Substitutions in a 70-residue minibinder against the ribosomal silencing factor RsfS

Target, RsfS from the PVC group: MEKTELLNIISQIIYDKKGFNILALDLRGISSICDYIIIAEGNVERHIKAIGNEIIEQLKKLNQKPLHVEGLQDSDWVVIDYLDIMVHLFKPHLRETYALEQLWNAGKIIDLKIKVES

Starting binder: MKYSKEELYKIIEEFADLLEEKGIDDIEEAKRLNEIIKEKYGLSEVDAVFVFFIGFFYDREFLRRALERR

The predicted pose of the binder on its target:
């Protein structure tokens, strides 16, 4: 499966679970940690956990298993590491606290093809 | 890119080790330490963000396994 197709699948899952402020960045040539990062927000810990679990469950059906999952039980900040793709889910205030706009300014924004029919 | 993934994980482990050694569990203190690490290694803004995120939030057992994987 193409990595950009996987990015769109993950982003669609987040959107369908009512996650918001969904941003995907291309980090190739910028950092060696991963090729792509998806950043998104949920309202509360339970919401973020539900989004994270749904991502993991749906991608498992596509034979995509995370290398690492961090924060899922606490859900203030969830990281799902798919090696080349990292997914970060957090509460709105944490996004500002960690100055994530530096990633935003350095990375190239990916135009996600999210279907908004609900 | 100045550092390979393996080199960045070594820097991440150093940052995490310092956090543990100094007993830092506060985000603002961890950010200050991360600025010191950023300057020490000449990290880009993006790499500094990753050093902070992974070093502060990731499980120490995972970090050790990540370094063993080359």
């Amino acid at each position: 499966m193409e990595k950009t197709e996987l990015l769109n699948i993950i982003s669609q899952i987040i959107y369908d679970k009512k996650g918001f402020n969904i941003l995907a960045l291309d980090l190739r040539g910028i950092s060696s940690i991963c090729d792509y990062i998806i950043i998104a927000e949920g309202n509360v810990e339970r919401h973020i956990k539900a989004i994270g679990n749904e991502i993991i469950e749906q991608l498992k059906k596509l034979n995509q298993k995370p290398l690492h999952v961090e924060g899922l039980q606490d859900s203030d900040w969830v990281v799902i590491d798919y090696l080349d793709i990292m997914v970060h889910l957090f509460k709105p205030h944490l996004r500002e606290t960690y100055a994530l706009e530096q990633l935003w300014n350095a990375g190239k924004i990916i135009d996600l093809k999210i279907k908004v029919e609900s | 890119m100045k550092y390979s993934k393996e080199e960045l994980y070594k820097i991440i482990e150093e940052f995490a080790d310092l956090l543990e050694e100094k007993g830092i569990d506060d985000i603002e203190e961890a950010k200050r330490l991360n600025e010191i690490i950023k300057e020490k290694y000449g990290l880009s803004e993006v790499d500094a963000v990753f050093v902070f995120f992974i070093g502060f939030f990731y499980d120490r057992e995972f970090l050790r396994r990540a370094l063993e994987r080359r």

The site runs from the target's G29 to C34 loop, across strands carrying H68, E70, W77, M86 and H88, to the largely helical stretch from T97 to L103. The binder lays helix 3 across it, with F50 in a mostly hydrophobic patch. Its N-terminus holds the loop, helix 2 meets target T97 and Y98, and helix 4 reaches target H68.

Every structure and outcome here is a model's prediction, and none comes from an experiment. Each step starts from the best design so far, which I call the baseline. Substitutions are always in the binder.

1. D47S and F62R change a hydrogen bond partner of target S31 and a ring resting on target L67 and H68. The variant is predicted to be a far worse binder than the baseline. It has no reliable pose, so I can only infer that serine is too short to replace aspartate, or that arginine suits the ring's spot poorly.

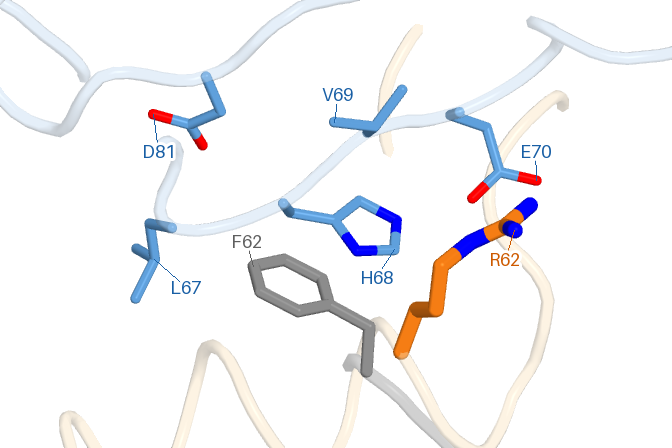
F62R laid onto the earlier design's pose, with the old side chain gray, the new one orange and target residues, including L67 and H68, blue. Each close-up shows one of several predicted models, with close polar atoms joined by dashes; the text counts only contacts that most of the models share.

2. V46F, F52T and F62Q replace side chains touching target I30 and L103, Y98, and L67 and H68, respectively. In silico, they should lower affinity. Again the binder cannot be placed with confidence. Crowding at 46 and the loss of aromatic packing are both plausible causes.

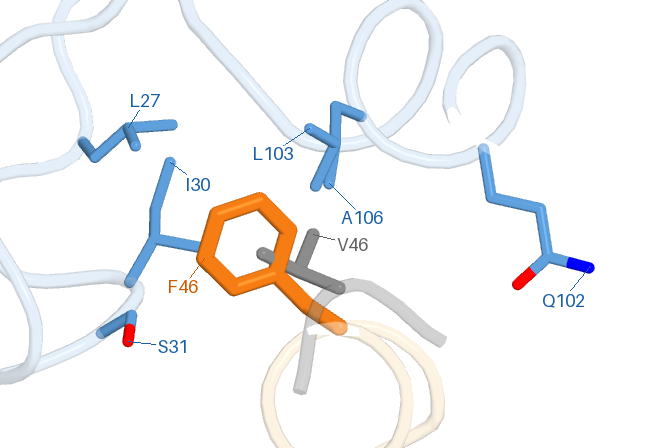
V46F near target I30, Q102 and L103.

3. E13L changes a helix 1 residue with no lasting target contact, and F62Y adds a hydroxyl to the ring on target L67 and H68. Predicted engagement improves, and both are carried forward. L13 stays off the target, Y62 keeps only target H68, and binder F53 loses target Y98 and L100. These contacts don't explain the gain.

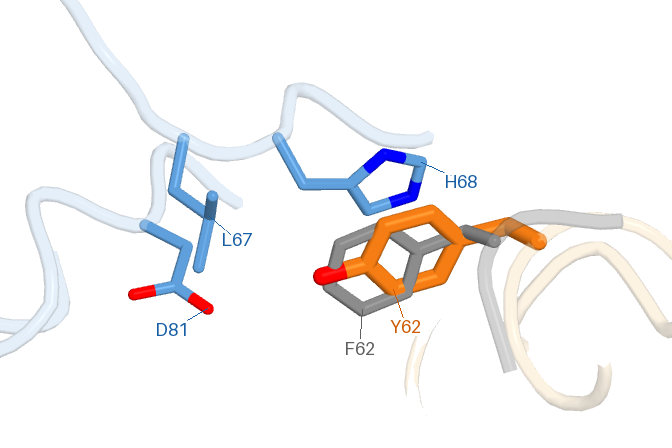
F62Y beside target L67, H68 and D81.

4. S4T alters a residue whose backbone bonds to target S32, while F57R replaces a ring lying against target W77 and Y98. The pair has little effect on modelled binding, so the baseline stays. T4 only grazes S32, but R57 packs against W77 and hydrogen bonds to its backbone and to target S75. The new polar contacts may offset what is lost.

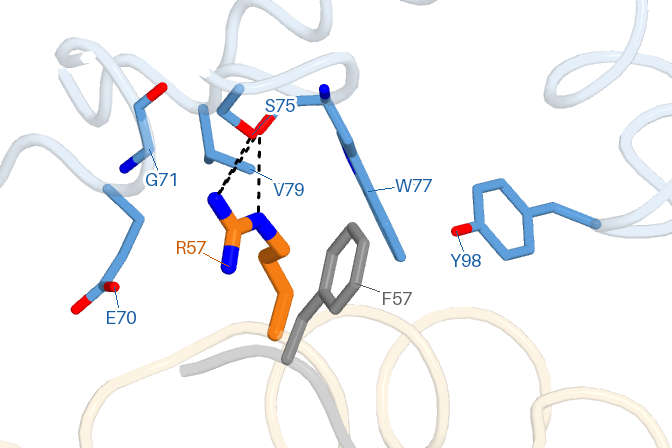
F57R among target S75, W77 and Y98.

5. V49F and F57W enlarge residues touching target Q102 and L103, and W77 and Y98, respectively. This variant is predicted to bind about as well as the baseline and is not kept. F49 meets target L100 and L103, whereas W57 just brushes target E70 and Y98. A gain at one position could be cancelling a loss at the other.

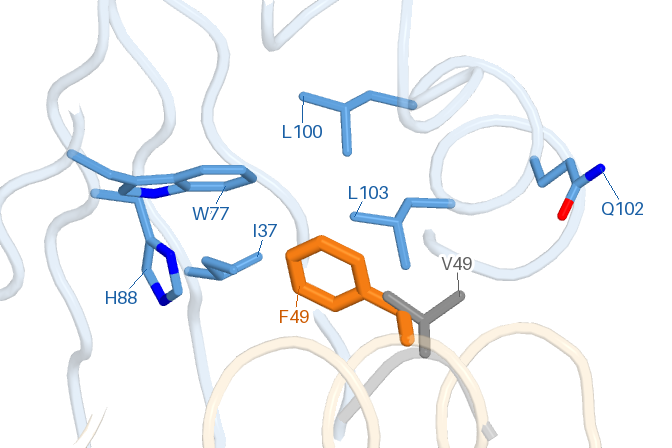
V49F near target L100, Q102 and L103.

6. L8F and I54M change residues on target I33, and F53I removes a ring from target W77 and H88. By computation, affinity should fall. F8 and M54 retain I33, M54 adds target M86, and I53 meets target W77 and L100. However, binder S4 and K5 lose their backbone bonds to target S32, and binder M1 leaves target I30. Perhaps the bulkier side chains displace the N-terminus.

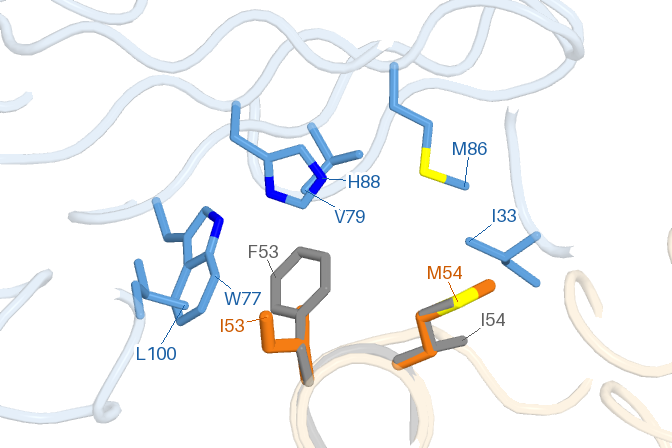
F53I and I54M with target I33, W77, M86 and L100.

7. S4R and Y62L affect the backbone-bonded neighbor of target S32 and the ring on target H68. Modelled engagement is reduced. L62 still reaches H68, but R4 hardly meets S32, and binder M1 comes away from target G29, I30 and S31. A looser hold on the loop is a likely contributor.

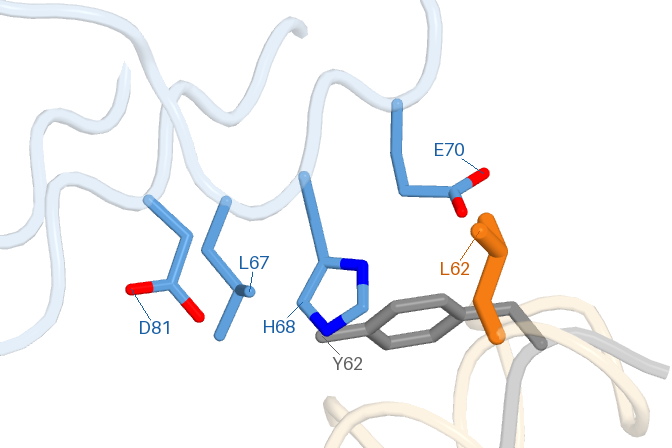
Y62L beside target L67, H68, E70 and D81.

8. E45D shortens the acid against target Q102, and F52N removes a ring from target Y98. Together they leave predicted binding about the same, and neither is kept. D45 still touches Q102, while N52 makes no steady contact. That suggests the ring at 52 is dispensable in this setting.

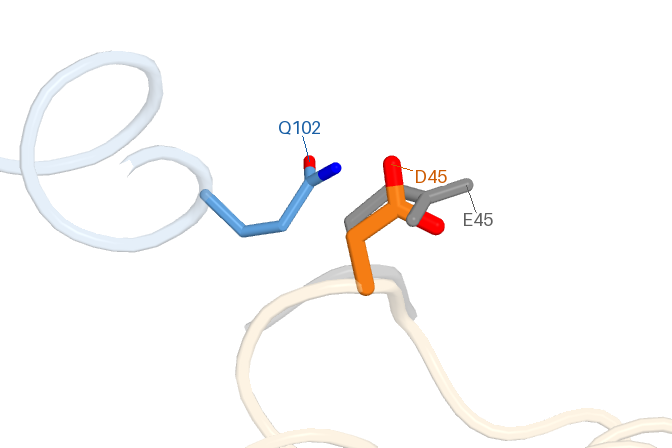
E45D next to target Q102.

9. M1T, L8Q and F52M change residues covering target G29 through S32, I33, and Y98, respectively. The result is expected to be a far worse binder. T1 reaches only target I30 and S31, although Q8 and M52 keep their partners. Binder I54 loses target I33, and binder D59 loses its backbone bond to target E70. A polar glutamine may unsettle the hydrophobic cluster around I33, compounding the shorter reach of threonine.

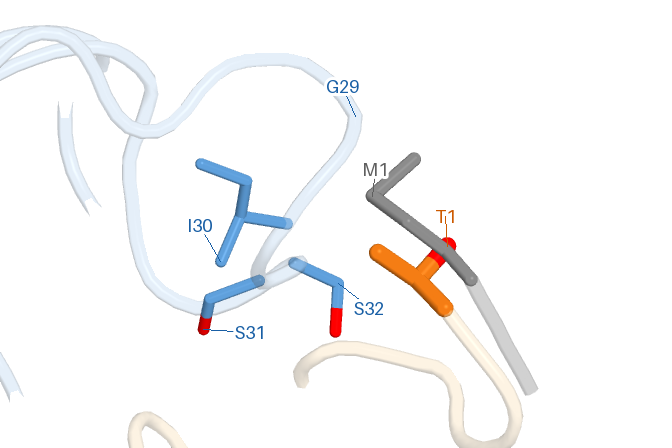
M1T along target G29, I30, S31 and S32.

10. Y3S and K5V replace residues whose backbones bond to target S32. K5 also packs against target S32 and I33 and bonds to the I33 backbone. In silico, the pair should weaken affinity. The S32 bonds survive, but V5 loses I33 and binder M1 loses most of the loop. These losses seem to outweigh a new salt bridge from binder R70 to target D81.

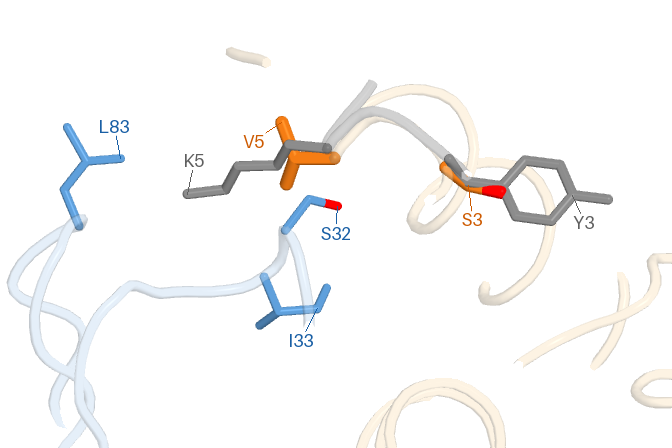
K5V and Y3S with target S32, I33 and L83.

11. K31M removes an amine bonded to the backbone of target T97, and R69V changes a residue that skims target L67. Computed engagement is comparable to the baseline, which stands. Neither new side chain holds a contact, while binder F53 regains target Y98 and L100. The T97 bond appears nonessential.

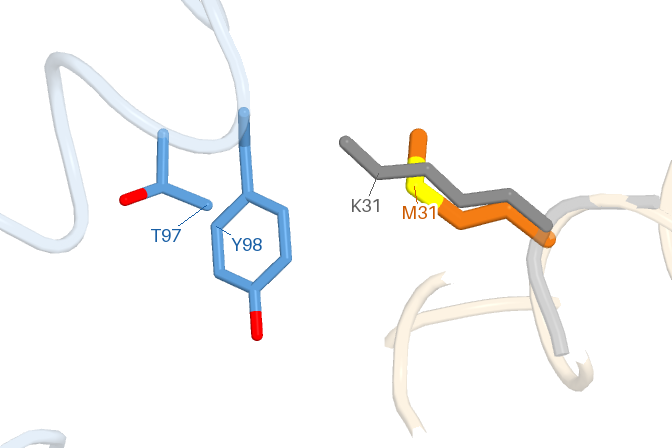
K31M near target T97 and Y98.

12. F50Y adds a hydroxyl to the ring nestled among target L27, S31, I33, C34 and I37, and Y62F restores the original ring on target H68. They impair predicted binding. Y50 keeps I33 but otherwise shifts to target M86, H88 and L103, hydrogen bonding to H88, while F62 regains target L67. The hydroxyl may fit the original patch poorly, though undoing part of step 3 could also matter.

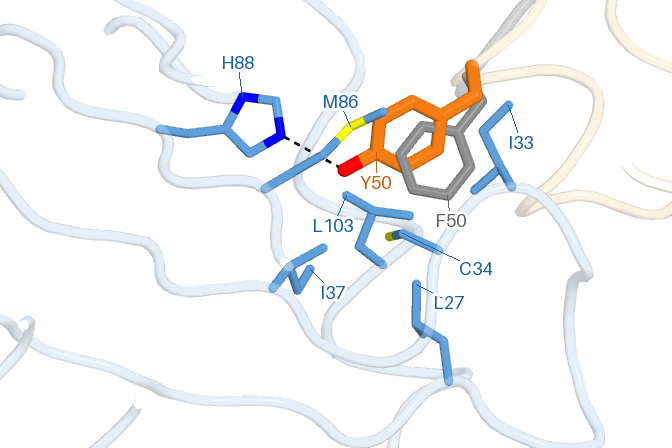
F50Y among target L27, I33, I37, M86 and H88.

13. K5F replaces the lysine on target S32 and I33, and I54E puts an acid where isoleucine touches I33. The variant is modelled as a worse binder. F5 keeps the packing but loses the bond to the I33 backbone, and E54 makes only glancing contact. Binder D59 loses its bond to target E70, though binder Y62 gains one to target D81. A charge beside hydrophobic I33 is probably costly.

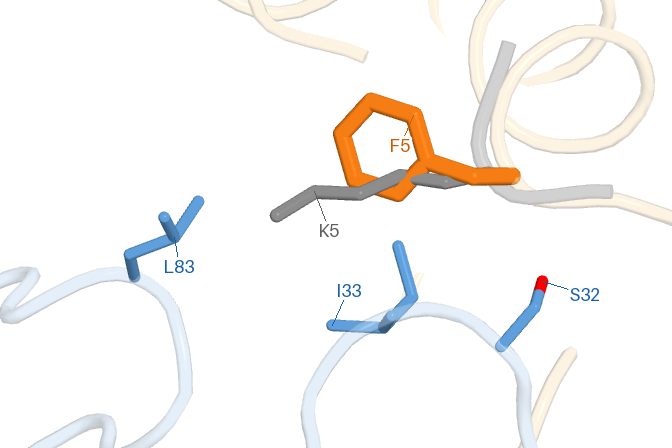
K5F beside target S32, I33 and L83.

14. F53L and F57Y change the rings flanking target W77, which also touch target H88 and Y98, respectively. Computed affinity is essentially unaltered, and the baseline stays. L53 meets target W77, Y98 and L100. Y57 packs against target E70 and W77 and bonds to target S75 and the W77 backbone. As in step 4, those bonds come with no net gain, perhaps because they replace equally useful packing.

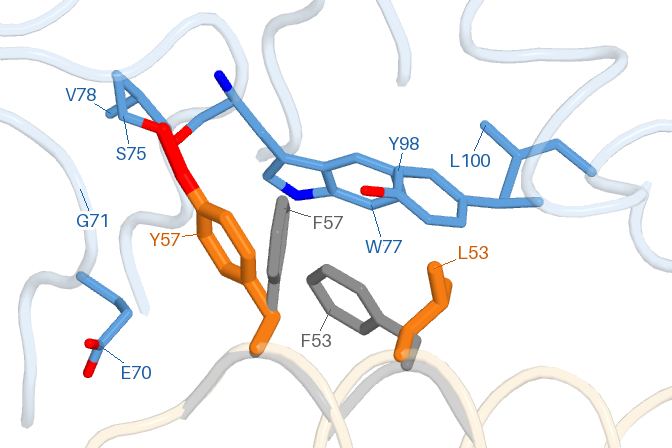
F57Y and F53L with target E70, S75, W77, Y98 and L100.

15. V49Q changes the valine on target Q102 and L103, while F53M and F57K replace the rings on target W77 and H88, and W77 and Y98. Predicted engagement improves, and all three join the baseline. Q49 meets target L100 and L103. M53 keeps W77 and H88 and adds target L100 and W104. K57 lies against target E70 and W77 and bonds to the W77 backbone, and binder I54 gains target M86. Flexible chains may fit this surface better, with lysine complementing the acidic E70, but no single substitution can take the credit.

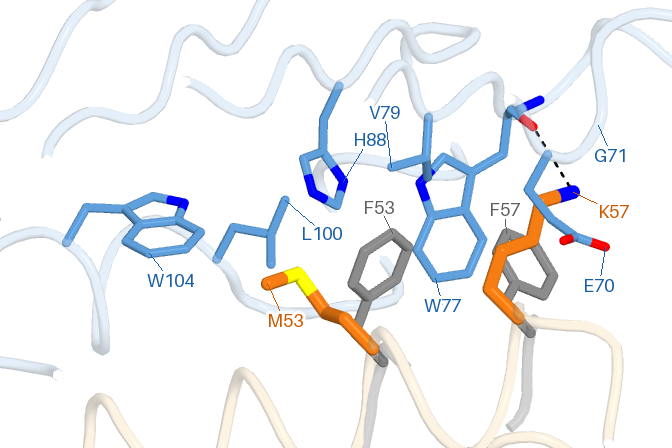
F57K and F53M among target E70, W77, H88, L100 and W104.

16. E45S shortens a residue that now only brushes target L103, and L67V changes the binder's own L67, which has no steady contact. They improve modelled binding and are both kept. S45 settles against target Q102, while V67 remains off the interface. A small neutral residue may sit more easily at 45, although an indirect effect through helix 4 is also possible.

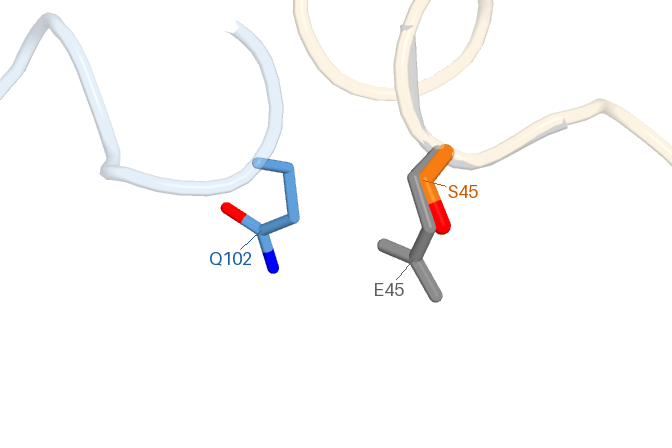
E45S next to target Q102.

17. Y9M, D47L and F52S replace residues that pack against target I33, bond to target S31 and rest on target Y98, respectively. The variant is predicted to be a far worse binder, and no trustworthy pose emerges. As in step 1, binder D47 is gone, which points to its hydrogen bond, but neither step changes it alone.

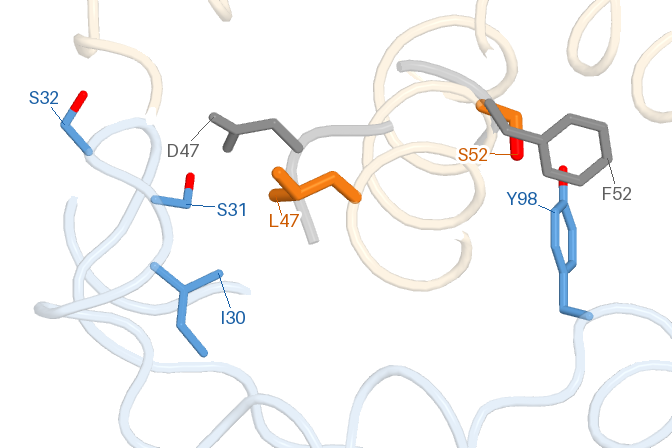
D47L and F52S with target I30, S31, S32 and Y98.

The best design is the one from step 16, carrying E13L, E45S, V49Q, F53M, F57K, F62Y and L67V. It is predicted to bind far better than the start, with a confidently modelled interface.

Final binder: MKYSKEELYKIILEFADLLEEKGIDDIEEAKRLNEIIKEKYGLSSVDAQFVFMIGFKYDREYLRRAVERR

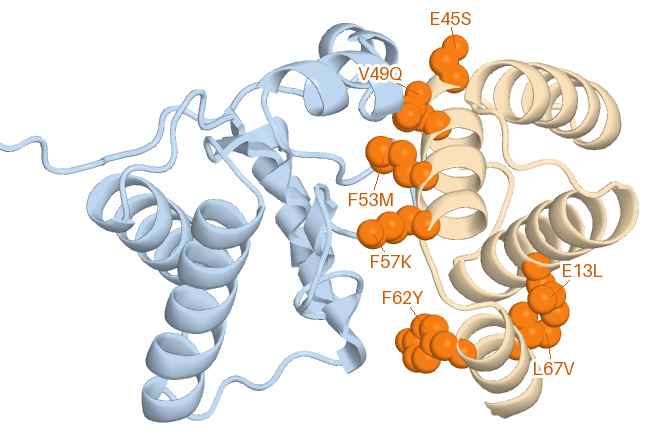
The final complex, with the target pale blue, the binder pale orange and side chains that differ from the start as orange spheres.

So what does RsfS want from a binder? The predictions favor a close hold on its G29 to C34 loop. Binder M1 covers the loop, the backbones of positions 3 to 5 bond to target S32, K5 bonds to the backbones of target I33 and L83, and D47 bonds to target S31. Binder L8, Y9, F50 and I54 surround target I33 with hydrophobic surface.

Along helix 3, they favor Q49, M53 and K57 as a set. Methionine packs against target W77 and H88, while glutamine bonds to the target Y98 backbone and lysine to target S75 and the W77 backbone. Binder Y58 and D59 continue the interface at target E70. Serine at 45 and tyrosine at 62 are also favored, though each arrives with a second substitution. Positions 31 and 52 look more forgiving, and 57 accepts both aromatic and long basic side chains.

The predictions argue against replacing D47, adding a hydroxyl at 50, putting polar or charged residues at 8 or 54, and loosening the N-terminus. Each of those warnings rests on substitutions made in combination.